# Editing a nanobody against human SPTBN5

The target was human spectrin beta chain, non-erythrocytic 5 (SPTBN5): TPTMEGSLEFKQHLLPGGRQPSSSSWDSCRGNLQGSSLSLFLDERMAAEKVASIALLDLTGARCERLRGRHGRKHTFSLRLTSGAEILFAAPSEEQAESWWRALGSTAA

The starting nanobody, numbered sequentially rather than by an antibody scheme: EVQVVESGGGLVQPGGSLRLSCAASGFTFSNYDYAMGWYRQAPGNQHERVAIITSGGSTNYPDSVKGRFTISRDNAKNTGYLQMNSLKSEDTAVYYCATRVDYTFEGIWDYWGQGTQVTVSS

All structures here were computed, so every effect on binding is a prediction and not a measurement.

1. The first variant put serine in place of Glu106 and methionine in place of Ile108, both in the binder's CDR3 loop. The starting design could not be placed reliably on the target, so neither old residue had known contacts. Predicted binding stayed equally poor, and the starting design remained the current lead. The variant's placement was just as uncertain.

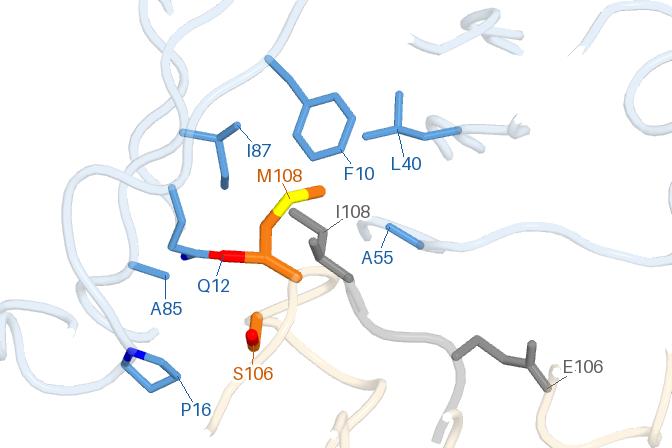
Serine in place of Glu106 and methionine in place of Ile108, with old side chains gray, new ones orange and target residues, including Phe10, Pro16 and Ile87, blue. These views use one predicted model apiece and draw its polar contacts as dashes; the text goes by what most predictions agree on, which may be fewer bonds.

2. Next came phenylalanine in place of Asp102, methionine in place of Gly107 and phenylalanine in place of Ile108, all at CDR3 positions without established partners. The prediction was no better, and the edits were dropped. The added hydrophobic bulk produced no dependable binding geometry.

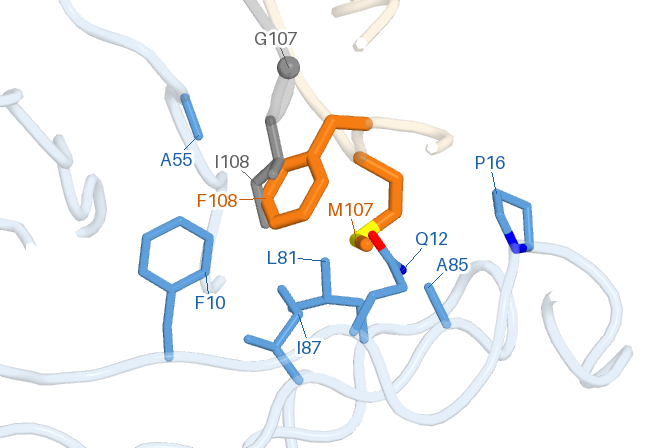
Phenylalanine in place of Ile108 and methionine in place of Gly107, with target residues including Phe10, Pro16 and Leu81.

3. This variant carried only serine in place of Gly107, whose contacts were unknown. It brought a predicted gain and became the current lead. Its position on the target was still uncertain, so no contact explained the gain. Serine is less flexible than glycine and may have steadied the loop.

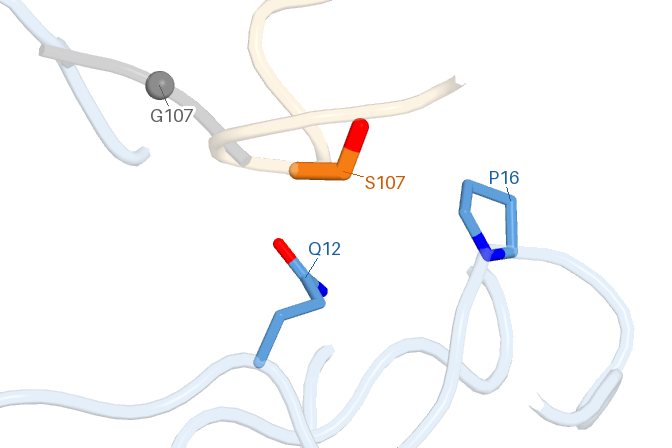
Serine in place of Gly107 with target Gln12 and Pro16, the old binder laid onto the new pose.

4. Serine in place of Glu106 was paired with threonine in place of Ser107, where neither old residue had an assignable partner. A predicted loss followed, and the current lead stood. With no trustworthy model of the complex, the contacts offered no explanation.

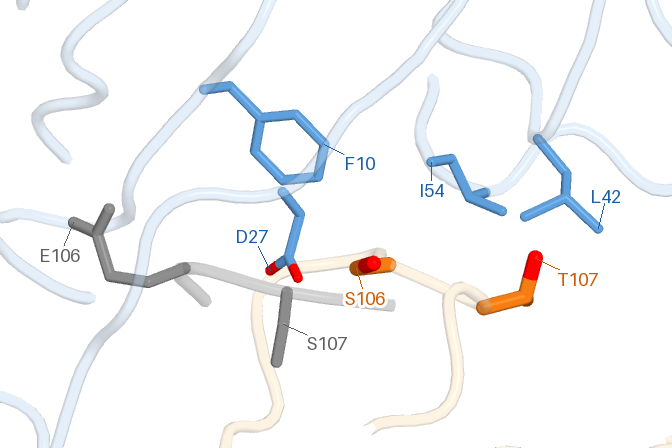
Serine in place of Glu106 and threonine in place of Ser107 with target Phe10, Asp27, Leu42 and Ile54, the old binder overlaid on the new pose.

5. Serine in place of Glu106, still without known contacts, was then tried alone. The predicted gain was large, making this the current lead. The binder now had a defined placement, with a backbone hydrogen bond linking Ser106 and target Ser83. Removing a negative charge may have eased repulsion from nearby target Asp58. Context mattered, however: the same edit had not helped alongside Gly107 and Met108. Variant 4 differed from this one only by Thr107, suggesting that a branched side chain fitted poorly there.

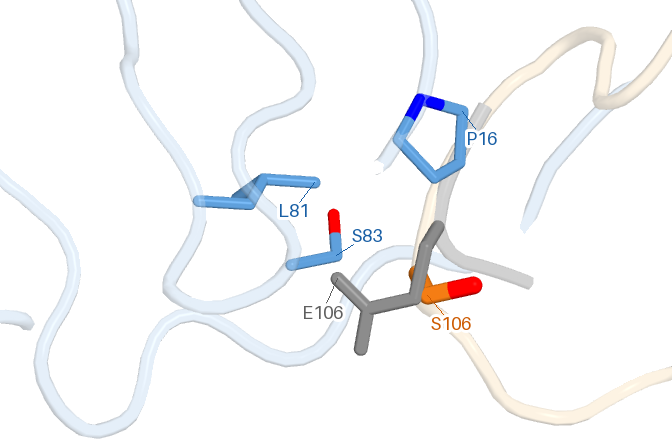
Serine in place of Glu106, with target Pro16, Leu81 and Ser83.

6. This variant combined glycine in place of Asp33 and valine in place of Tyr34, in CDR1, with phenylalanine in place of Ile52, in CDR2. Only Ile52 had consistently touched the target, at Leu42 and Ile54. A large predicted loss ruled the set out. Phe52 kept both partners and the binder's framework gained hydrogen bonds, but binder Phe105, Tyr111 and Trp112 lost packing against target Asp58, Arg19 and Ser22, respectively. The larger ring may have shifted the binder, or the CDR1 edits may have disturbed its loops.

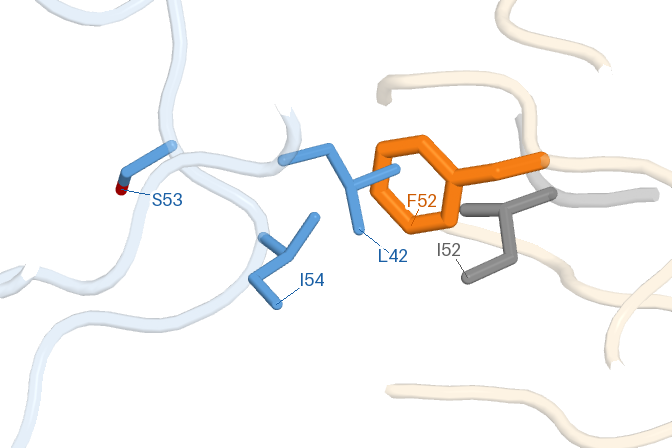
Phenylalanine in place of Ile52, with target Leu42, Ser53 and Ile54.

7. Leucine in place of Phe29 came with tyrosine in place of Ser58 and histidine in place of Ser106. Phe29, in CDR1, had no lasting contact; Ser58, in CDR2, grazed target Met46 and Ala52; and Ser106 had its backbone bond to target Ser83. The result was a predicted gain, and all three edits entered the current lead. Tyr58 lay against target Met46 and Val51, while His106 kept the backbone bond and added contact with target Asp58. Both larger side chains plausibly covered more surface, though no edit could be credited individually.

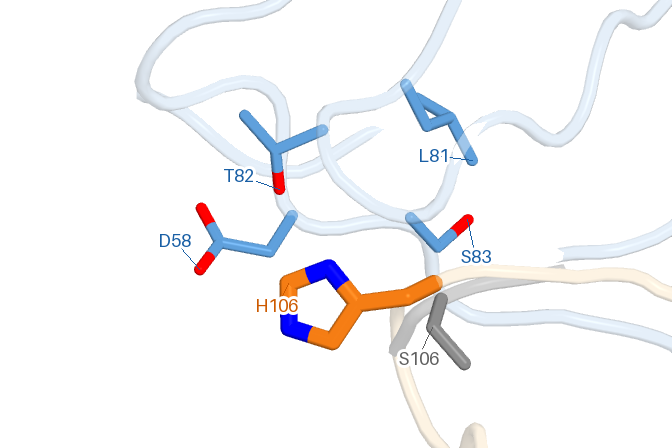
Histidine in place of Ser106, with target Asp58, Leu81, Thr82 and Ser83.

8. The next edits were methionine in place of Tyr34, which had no stable target partner, and tyrosine in place of Phe105, which rested on target Leu56 and hydrogen-bonded backbone to backbone with target Asp58. Predicted binding hardly moved, and neither was kept. Tyr105 preserved both interactions, suggesting that its extra hydroxyl was tolerated but added little.

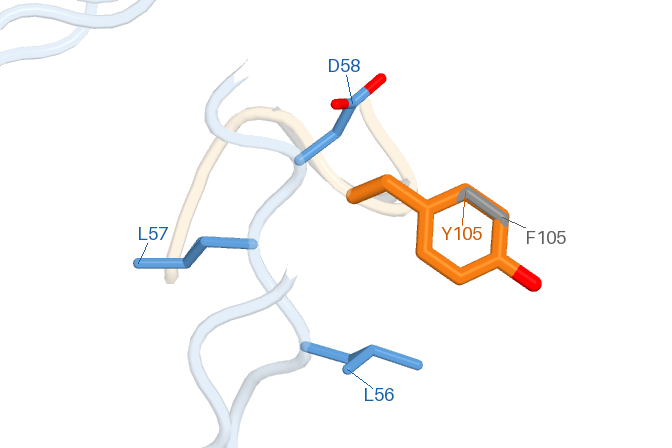
Tyrosine in place of Phe105, with target Leu56, Leu57 and Asp58.

9. This variant had threonine in place of Asn31, valine in place of Thr54 and arginine in place of His106. Asn31, in CDR1, lacked a regular partner; Thr54, in CDR2, touched target Ala52; and His106 engaged target Asp58 and Ser83. The combination gave a predicted loss and was discarded. Val54 added contact with target Ile54. Arg106 kept the backbone bond but lay against target Pro16 and Ser83, rather than pairing with Asp58. Elsewhere, binder Asn60 lost its hydrogen bond to target Asp43, one of several shifts that left the cause unclear.

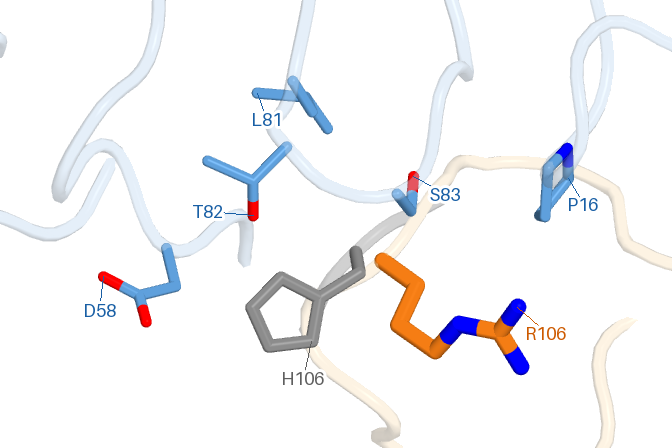
Arginine in place of His106, with target residues including Pro16, Asp58 and Ser83.

10. Valine in place of Thr54 and arginine in place of His106 returned, now with tyrosine in place of Phe105. Between them, the old residues touched target Ala52, Leu56, Asp58 and Ser83. The prediction was essentially level, so the current lead stayed. Tyr105 made backbone hydrogen bonds with both target Leu56 and Asp58, while binder Tyr58 lost target Met46 and binder Tyr103 lost target Pro16 and Ser83. The new contacts may simply have offset the lost ones.

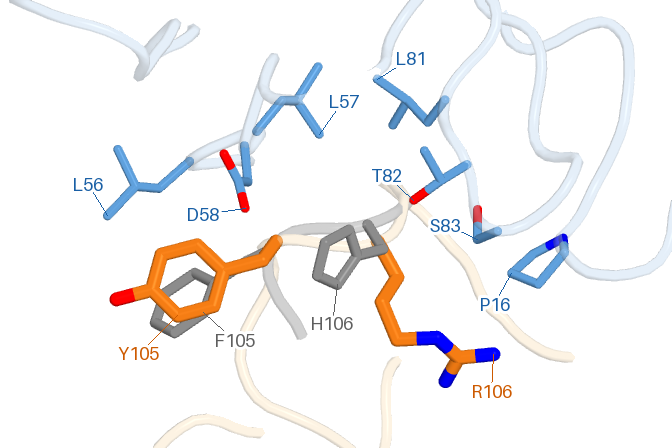
Arginine in place of His106 and tyrosine in place of Phe105, with target residues including Pro16, Leu56, Asp58 and Ser83.

11. Phenylalanine in place of Ile108 altered a side chain nestled among target Phe10, Leu40, Ile54, Ala55 and Ile87. This single edit caused a large predicted loss and was rejected. The ring still touched Phe10, Ile54 and Ala55, but no longer Leu40 or Ile87. Both side chains are hydrophobic, so shape was the likely problem: this pocket seemed to suit a compact, branched group better than a broad, flat ring.

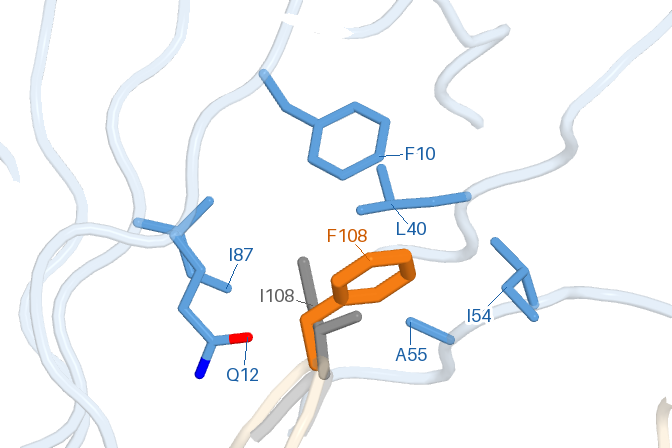
Phenylalanine in place of Ile108, with target residues including Phe10, Leu40, Ile54 and Ile87.

12. Threonine in place of Ile52 changed a CDR2 residue that leaned on target Leu42. A slight predicted gain made it the current lead. Thr52 touched target Ile54 instead, and binder framework residues Tyr39 and Arg49 picked up packing with target Ser23 and Asp27, although other contacts disappeared. The smaller side chain may have let the framework settle a little more comfortably.

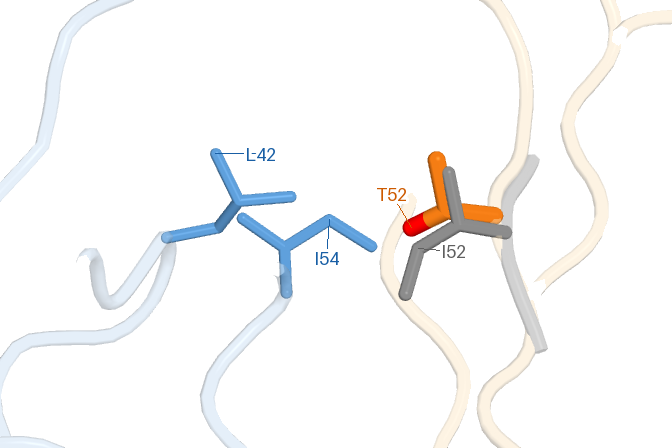
Threonine in place of Ile52, with target Leu42 and Ile54.

13. Isoleucine in place of Phe105 was combined with tryptophan in place of Ile108. Phe105 had engaged target Leu56 and Asp58, and Ile108 had touched target Phe10, Ala55 and Ile87. The predicted loss was large, and both edits were dropped. The binder could no longer be placed with confidence. An oversized ring at 108 would be consistent with variant 11, but either edit could have contributed.

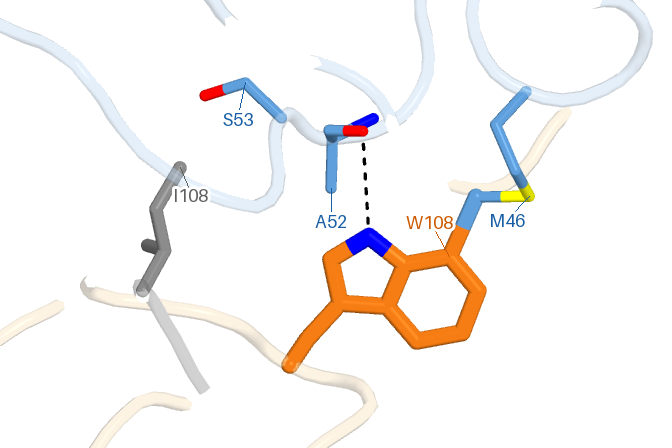
Tryptophan in place of Ile108 with target Met46, Ala52 and Ser53, the old binder superimposed on the new pose.

14. Isoleucine in place of Phe105 was also tried alone, removing the ring that lay on target Leu56. It produced a predicted loss and was not kept. Ile105 retained the backbone bond and packed against target Leu56 and Asp58, so its own contacts did not explain the result. Binder Tyr103 and Asp110 both lost contact with target Pro16, hinting that the edit had shifted the wider loop.

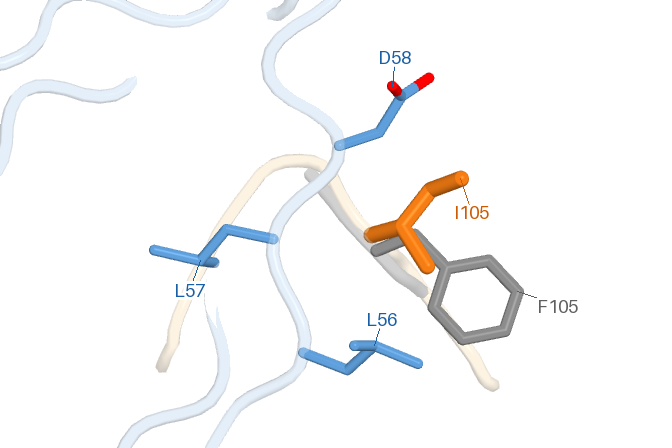
Isoleucine in place of Phe105, with target Leu56, Leu57 and Asp58.

The best design overall was variant 12, a large predicted gain over the start, with a confidently modeled interface. It carried Leu29, Thr52, Tyr58, His106 and Ser107: EVQVVESGGGLVQPGGSLRLSCAASGFTLSNYDYAMGWYRQAPGNQHERVATITSGGYTNYPDSVKGRFTISRDNAKNTGYLQMNSLKSEDTAVYYCATRVDYTFHSIWDYWGQGTQVTVSS

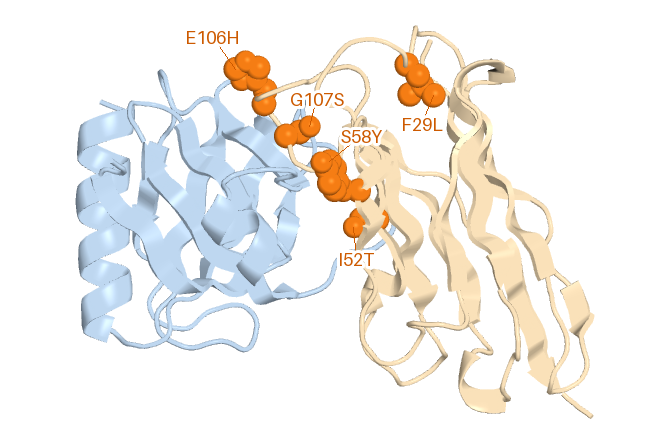
The final complex, with the target pale blue, the binder pale orange and side chains that differ from the start as orange spheres.

Against this target, the predictions favored an interface built around the binder's CDR3. They preferred isoleucine at 108, against target Phe10, Ala55 and Ile87; serine at 107, beside target Pro16; and an aromatic ring at 105, on target Leu56. Position 106 fared well as serine or histidine, with a backbone bond to target Ser83.

Around that core, the predictions slightly favored a small threonine at binder position 52. Tyrosine at 58 covered target Met46, though it was never tested alone. The binder's framework also took part, with Arg49 forming a salt bridge to target Asp27 and Trp112 lying against target Leu15 and Pro21 to Ser23. The predictions argued against glutamate at 106, glycine or threonine at 107, isoleucine at 105 and, especially, a bulky aromatic ring at 108.